An exposed tryptophan is the most distinctive residue of this site, on a bacterial protein of the 2'-5' RNA ligase family. Nonpolar and charged side chains surround it, and the binder is a 76-residue miniprotein.

Target sequence: MAFAVELALDRESAGAVRALWRRMAEAGIRFMAESGAGPHLSLAIWDRLSIEHAIAEVTTLAAATPPVPVTFTEVRAFGAEVVYLACEPSSRLVELQRLVQARFASFGDGPWEHYKPTAWVPHCTLAMDLGPATAATALAVAATLPLPLSSRLDRMAVVQFRPVRERYSQPLSGR

Starting binder: MARRFRLRIRLRDRRGRAVYLEVPAREDDTASVVARRAERVLRARGYSTSDMSPGSLHFLHFRASDLLARYRRRRR

Co-folded model of the target and the binder:
Amino acid sequence: MAFAVELALDRESAGAVRALWRRMAEAGIRFMAESGAGPHLSLAIWDRLSIEHAIAEVTTLAAATPPVPVTFTEVRAFGAEVVYLACEPSSRLVELQRLVQARFASFGDGPWEHYKPTAWVPHCTLAMDLGPATAATALAVAATLPLPLSSRLDRMAVVQFRPVRERYSQPLSGR
Amino acid sequence: MARRFRLRIRLRDRRGRAVYLEVPAREDDTASVVARRAERVLRARGYSTSDMSPGSLHFLHFRASDLLARYRRRRR
Repeated sequence: MAFAVELALDRESAGAVRALWRRMAEAGIRFMAESGAGPHLSLAIWDRLSIEHAIAEVTTLAAATPPVPVTFTEVRAFGAEVVYLACEPSSRLVELQRLVQARFASFGDGPWEHYKPTAWVPHCTLAMDLGPATAATALAVAATLPLPLSSRLDRMAVVQFRPVRERYSQPLSGR
Repeated sequence: MARRFRLRIRLRDRRGRAVYLEVPAREDDTASVVARRAERVLRARGYSTSDMSPGSLHFLHFRASDLLARYRRRRR
């Protein structure tokens, strides 16, 4: 079992991503539509996490953080395995990711290597568990989403997976 | 103590060809432990991690997490 701290896409941009996940599923690519996840951008993932400490810290951080504007500018792939929406990370987003990792340093076992600040690629997942043929299909379906897609990341959540369970969520309500 | 089993983990090389690893695992392993062991198994078979698709390596933790969760569900 693993745990993430995620930022949720706002209702409007999340609707566009969910519609795309449904089109993926209609084409036979059902991972995200069936995952139980909402559209999100993960800041970090841990193998183990103290949920109590994580909840307290998300409460503090969310109250101090205004919603984070992001623009997803293109569809990219990690090899033939994952298709995702890429964003240009703002300094605010990079600083928030670093802050979360510093504040969570003693709460668990991690973060996973690909979420360390020097390796992190901010993204919103469109499809996972692909092979070459299904990656080509996923890219074709993903091209139906008009880009750029503007979003405001407006909630911070602690999410367990698998199965996907949102353990805690707070609006980003800072000024 | 913890029950032992093997996981079959698919990676892909830089040309997209599948490389299957048989990775020893224990019931109480974390995704990171299994992912590190997968890299050791890969090297023991004569591959370098640089021979693998960056996407495969990037999502190795996700694959390990999923396989561990599926094994645990079947046992419960």

Structures and outcomes are all computed rather than measured, each effect resting on how a prediction model scores the interface. Every step mutates the parent sequence, the best binder so far.

## Step 1: Positions 10 and 55

Binder Arg10 forms a salt bridge with target Asp129 and hydrogen-bonds to the target's Leu130 backbone, while Gly55 grazes target Phe78, Gly79 and Glu81. What does Arg10Lys/Gly55Ser do?

Prediction: The modelled interaction gets much weaker, with no reliable placement of the binder. Lysine may not reproduce arginine's hydrogen bonds, or serine may crowd a close approach.

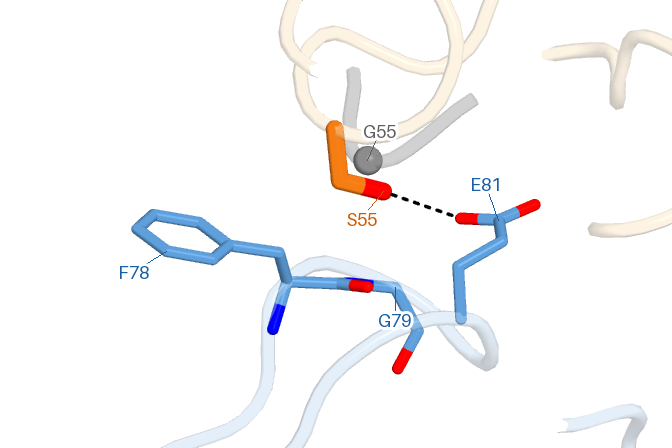
Gly55Ser near target Phe78, Gly79 and Glu81, with the old side chain gray, the new one orange and target residues blue. Dashes in these pictures mark polar contacts in a single prediction; some don't hold up in repeat predictions, and the text doesn't count them.

## Step 2: Positions 31, 55 and 61

Ala31 in the binder's first helix and His61 in its second both rest on the tryptophan, target Trp112. How does Ala31His/Gly55Gln/His61Met fare?

Prediction: It is far inferior by the score, and the binder's position becomes uncertain. Added bulk at 31 or 55 could be responsible, but the three mutations cannot be separated.

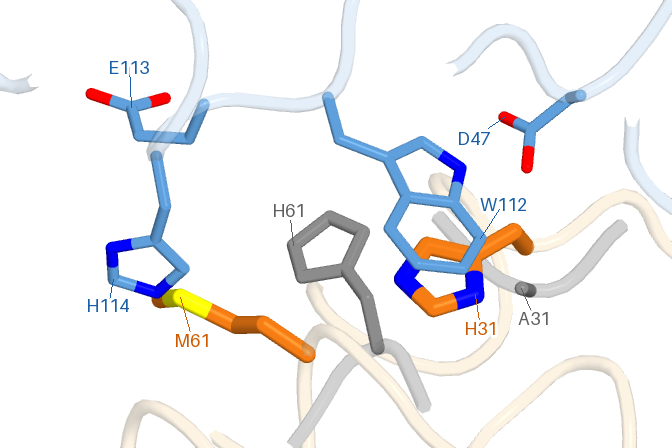
His61Met and Ala31His, laid onto the parent's pose, with target Asp47, Trp112, Glu113 and His114.

## Step 3: Positions 57 and 65

In the second helix, Leu57 has no lasting target contact and Ser65 touches target Trp112. What follows from Leu57Ala/Ser65Arg?

Prediction: The pair is predicted to be severely damaging, leaving no dependable pose. Arginine at 65 would bring positive charge near target Arg162, which may repel it.

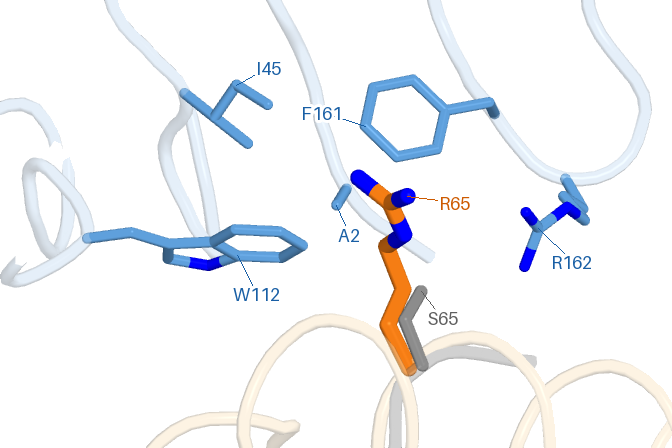
Ser65Arg, overlaid on the parent's pose, with target Ala2, Ile45, Trp112, Phe161 and Arg162.

## Step 4: Positions 31 and 73

Ala31 sits against target Trp112, whereas Arg73, late in the second helix, makes no regular contact. What is the effect of Ala31Lys/Arg73Lys?

Prediction: The score falls sharply and the model cannot dock the binder convincingly. The long, charged side chain at 31 is the likelier cause, since the other mutation is conservative.

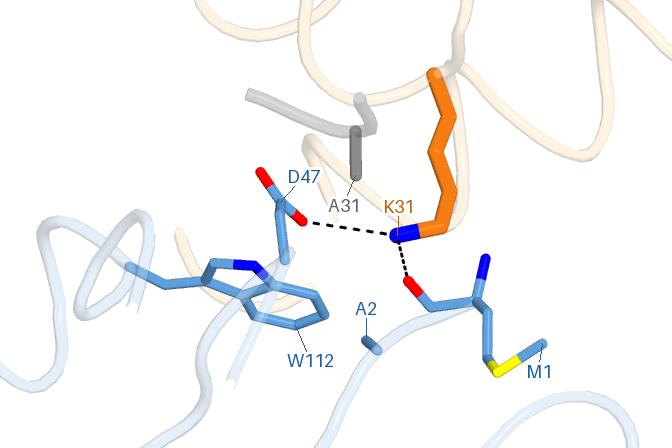
Ala31Lys near target Met1, Ala2, Asp47 and Trp112.

## Step 5: Positions 12, 61 and 65

Arg12, on a binder strand, touches target Pro132 and forms a salt bridge with target Glu81. His61 and Ser65 meet target Trp112. How does Arg12Tyr/His61Arg/Ser65Gly compare?

Prediction: It is markedly inferior by the score, with no trustworthy pose. Tyrosine cannot keep the salt bridge, and glycine tends to destabilize helices, so either may contribute.

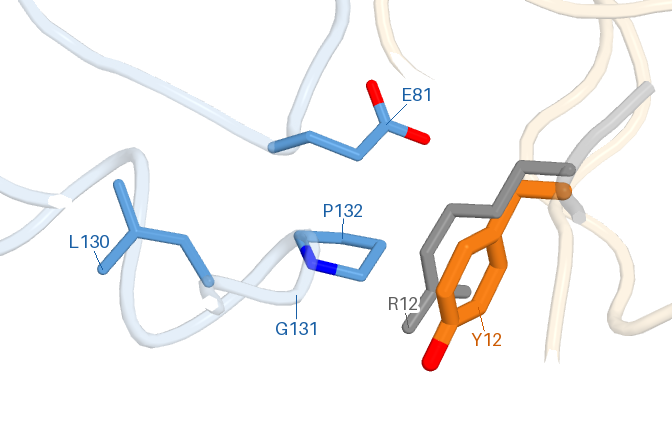
Arg12Tyr, superimposed on the parent's pose, with target Glu81, Leu130, Gly131 and Pro132.

## Step 6: Positions 57 and 69

Leu57 lacks a regular partner, and Ala69 in the same helix just reaches target Arg162. What does Leu57Phe/Ala69Met bring?

Prediction: The modelled interaction gets weaker. Met69 lies against target Arg162 and Phe57 finds no partner, so the contacts do not explain the loss.

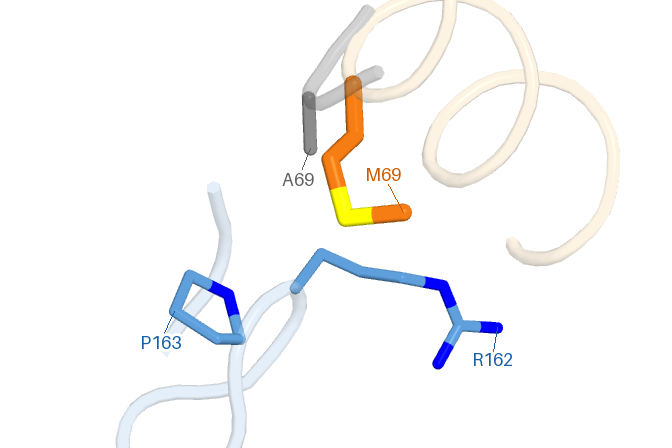
Ala69Met beside target Arg162 and Pro163.

## Step 7: Positions 55 and 56

Near the start of the second helix, Gly55 skims the target and Ser56 hydrogen-bonds to target Glu81. What happens with Gly55Val/Ser56Leu?

Prediction: Heavy damage is predicted, and no clear binding arrangement emerges. Leucine lacks the hydroxyl that serves the glutamate, and valine may be too bulky at 55.

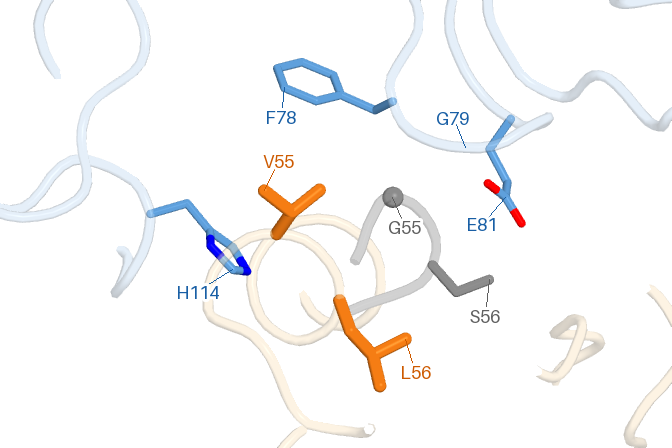
Gly55Val and Ser56Leu, laid onto the parent's pose, with target Phe78, Gly79, Glu81 and His114.

## Step 8: Positions 30 and 58

Thr30, in a binder loop, touches target Asp47, and helical His58 lies against target Phe78 and His114. Where does Thr30Asp/His58Asp lead?

Prediction: The variant is greatly inferior by the score and has no settled pose. One new carboxylate would face another acid and the second would sit among aromatic rings, both plausibly costly.

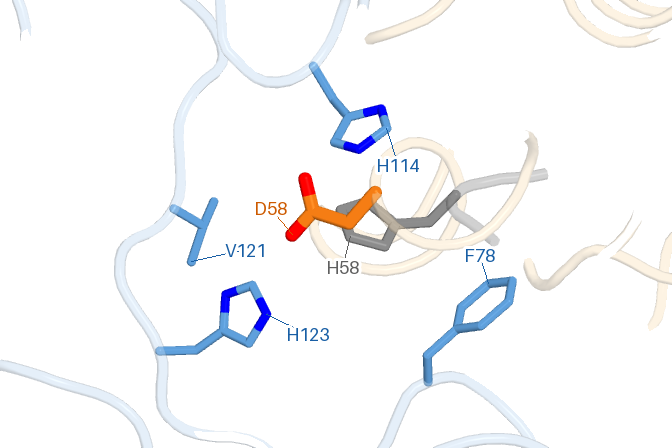
His58Asp with target Phe78, His114, Val121 and His123.

## Step 9: Position 63

Arg63, in the second helix, only brushes target Glu81. Does Arg63Leu matter?

Prediction: It is predicted to be tolerated, with little change. Leu63 makes no lasting contact, suggesting that the arginine contributes little here. The starting design remains the parent sequence.

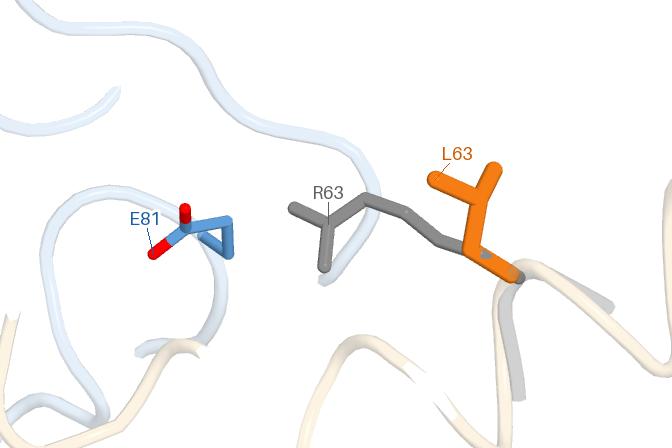
Arg63Leu near target Glu81.

## Step 10: Positions 32 and 65

Ser32, in the first helix, hydrogen-bonds to target Asp47 through both backbone and side chain, and Ser65 touches target Trp112. What comes of Ser32Thr/Ser65Leu?

Prediction: The modelled interaction gets stronger, and this becomes the parent sequence. Thr32 keeps both bonds, while Leu65 reaches target Met1, Ala2, Trp112 and Arg162. Binder Ala69 settles against target Arg162, and binder Arg10 loses its bond to target Leu130. Broader nonpolar packing at 65 probably helps, though neither mutation is tested alone.

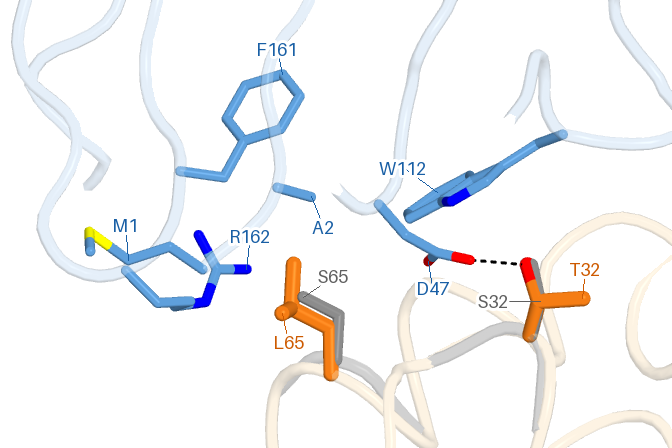
Ser65Leu and Ser32Thr with target Met1, Ala2, Asp47, Trp112, Phe161 and Arg162.

## Step 11: Position 61

His61 leans on target Trp112. What does His61Gln change?

Prediction: The score is essentially level, so the parent sequence stays. Gln61 still meets the tryptophan, and binder His58 gains a hydrogen bond to target His114. A ring seems unnecessary at 61.

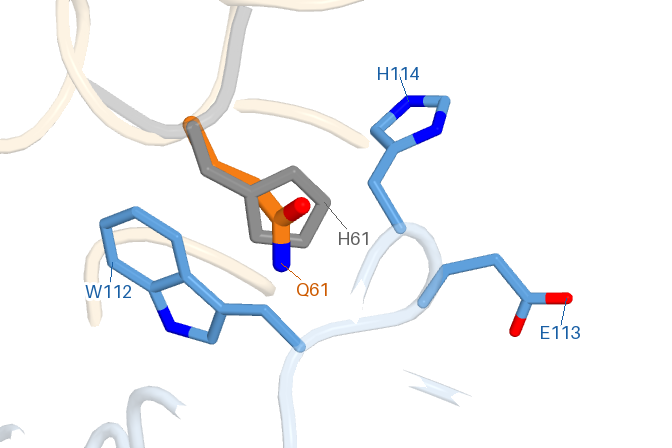
His61Gln with target Trp112, Glu113 and His114.

## Step 12: Positions 28 and 30

In the loop before the first helix, Asp28 grazes target Arg48 and Thr30 touches target Asp47. How does Asp28Gln/Thr30His perform?

Prediction: It is inferior by the score. His30 contacts both target residues, but Gln28 has no steady partner and binder Phe62 leaves target Phe161. The larger residue at 30 may shift the binder, or the lost charge at 28 may matter.

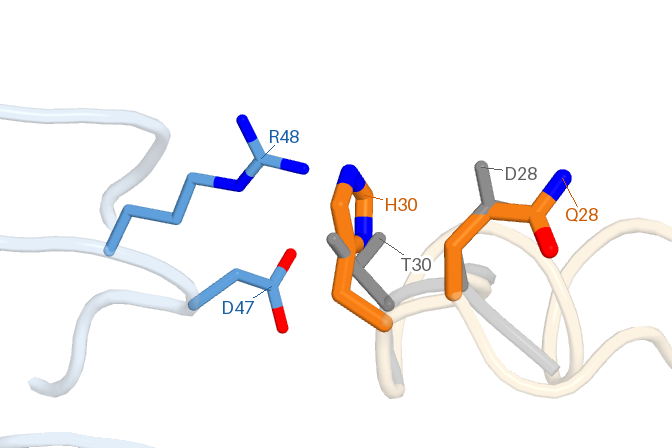
Thr30His and Asp28Gln with target Asp47 and Arg48.

## Step 13: Positions 55, 61 and 72

Along the second helix, Gly55 skims target Phe78, Gly79 and Glu81, His61 meets target Trp112, and Arg72 brushes target Met1. What results from Gly55Asp/His61Trp/Arg72Tyr?

Prediction: The combination is predicted to be damaging. Asp55 touches target Phe78, Trp61 spans target Trp112, Glu113 and His114, and Tyr72 has no regular contact. Salt bridges rearrange, and binder Phe62 again loses target Phe161, hinting that the added bulk displaces the helix.

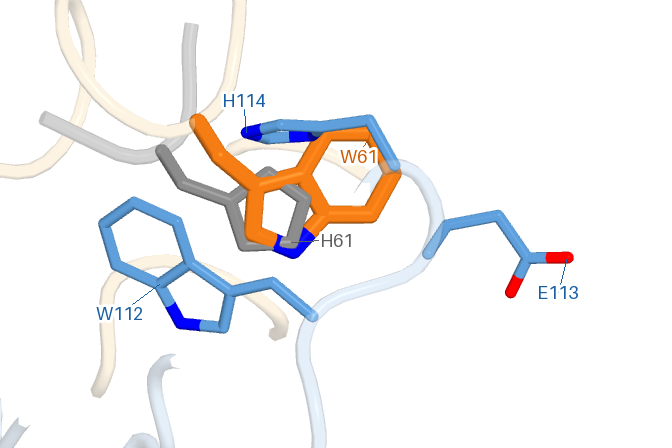
His61Trp with target Trp112, Glu113 and His114.

## Step 14: Positions 62 and 69

Phe62, midway along the second helix, nestles among target Ile45, Trp112, Met128 and Phe161, while Ala69 touches target Arg162. What about Phe62Leu/Ala69Ser?

Prediction: The pair is predicted to be tolerated, with no real gain, and is not kept. Leu62 retains only target Trp112 and Met128, and Ser69 still meets target Arg162. A smaller hydrophobic residue apparently suffices at 62.

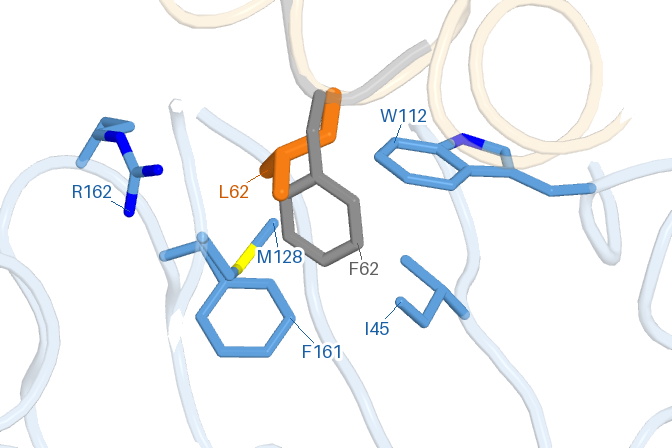
Phe62Leu with target Ile45, Trp112, Met128, Phe161 and Arg162.

## Step 15: Position 59

In the current parent sequence, Phe59 of the second helix rests on target Met128. How does Phe59Leu do?

Prediction: It is superior by the score and is carried forward. Leu59 lies against target Glu81 and Val82 instead. Binder His58, Phe62 and Ala69 lose contact with target His114, Ile45 and Arg162, respectively, so the gain from this single mutation probably reflects fit more than coverage.

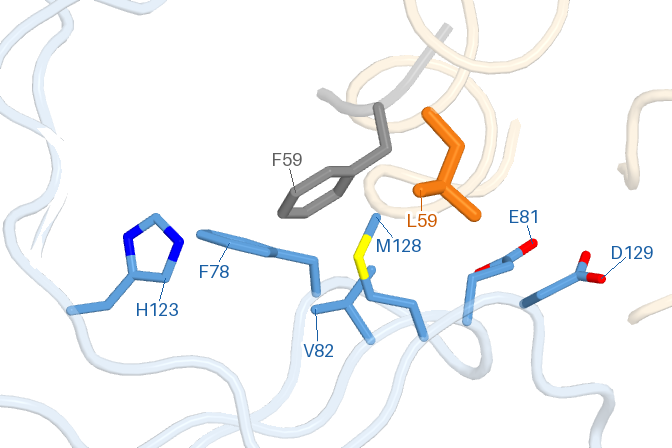
Phe59Leu with target Phe78, Glu81, Val82, His123, Met128 and Asp129.

## Step 16: Positions 31, 53 and 54

Ala31 now only grazes target Asp47 and Trp112. Ser53, just before the second helix, hydrogen-bonds to target Glu81, and Pro54 brushes target Gly79. What does Ala31Ile/Ser53Thr/Pro54Val do?

Prediction: The modelled interaction gets far weaker. Ile31 contacts target Ala2 and Trp112, but Thr53 and Val54 scarcely reach the target. Positions 53 and 56 both lose their hydrogen bonds to target Glu81, a likely cause of the decline.

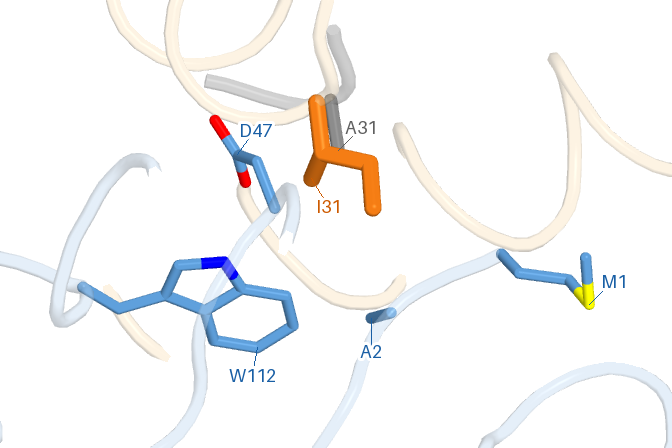
Ala31Ile with target Met1, Ala2, Asp47 and Trp112.

## Step 17: Positions 31 and 58

Ala31 remains in light contact with target Asp47 and Trp112, and His58 lies on target Phe78. What is expected of Ala31Pro/His58Phe?

Prediction: The pair is predicted to be advantageous and joins the parent sequence. Pro31 rests on target Asp47, Phe58 contacts target Phe78, Val82, His114 and His123, and binder His61 gains target Glu113. Phenylalanine plausibly suits this ring-lined pocket, and compact proline often suits the start of a helix, so either could help.

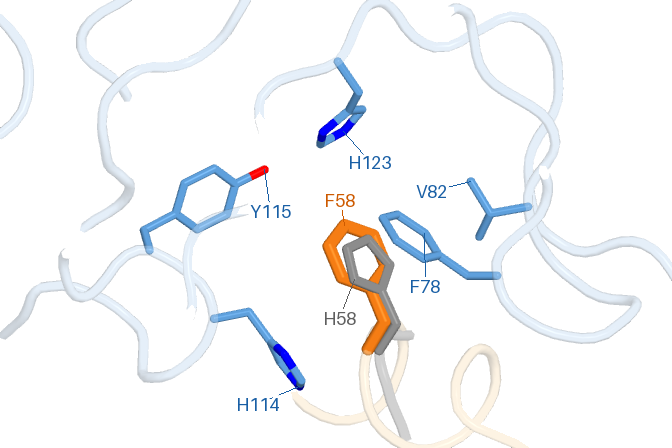
His58Phe with target Phe78, Val82, His114, Tyr115 and His123.

## Step 18: Positions 39, 61 and 69

Glu39 in the first helix and Ala69 in the second have no steady partners, while His61 touches target Trp112 and Glu113. How does Glu39Leu/His61Gln/Ala69Ile turn out?

Prediction: The modelled interaction gets stronger, and all three mutations are kept. Gln61 stays on target Trp112 and hydrogen-bonds to the target's Glu113 backbone, Ile69 lies against target Arg162, and Leu39 remains out of contact. A few contacts disappear, including binder Leu57's backbone bond to target His114. His61Gln alone was neutral earlier, so the gain may depend on the other mutations or the changed parent.

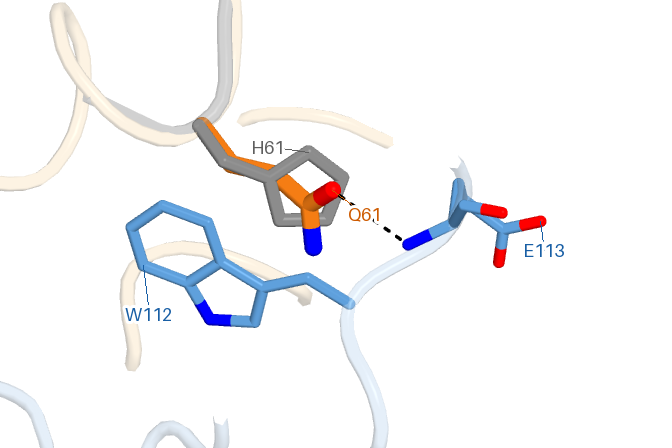
His61Gln with target Trp112 and Glu113.

## What the target wants

The design from step 18 is the best overall, far superior to the start by the score and with a confidently predicted interface.

Final binder: MARRFRLRIRLRDRRGRAVYLEVPAREDDTPTVVARRALRVLRARGYSTSDMSPGSLFLLQFRALDLLIRYRRRRR

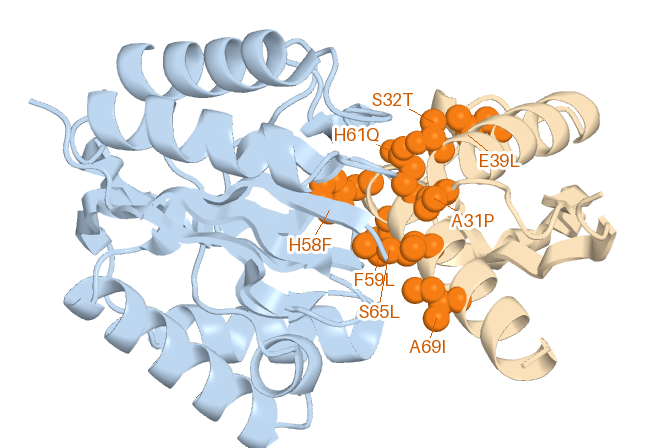
The final complex, with the target pale blue, the binder pale orange and side chains that differ from the start as orange spheres.

The predictions favor a nonpolar face on the binder's second helix. Phe58 fills the pocket beside target Phe78, leucine outperforms phenylalanine at 59, and Phe62 and Leu65 gather around target Trp112 and Phe161. Leucine also appears acceptable at 62, and histidine or glutamine serves at 61.

Polar anchors border this face. Binder Thr30 and Thr32 hydrogen-bond to target Asp47, and binder Ser53 and Ser56 to target Glu81. Binder Asp66 forms a salt bridge with target Arg162, which Ile69 also touches, and binder Arg36 pairs with target Glu113.

The predictions also favor keeping glycine at 55 and a compact alanine or proline at 31. They argue against acids at 30 and 58, arginine or glycine at 65, and losing the hydrogen bonds to target Glu81. These cautions come from combined mutations, so blame for any single one remains an inference.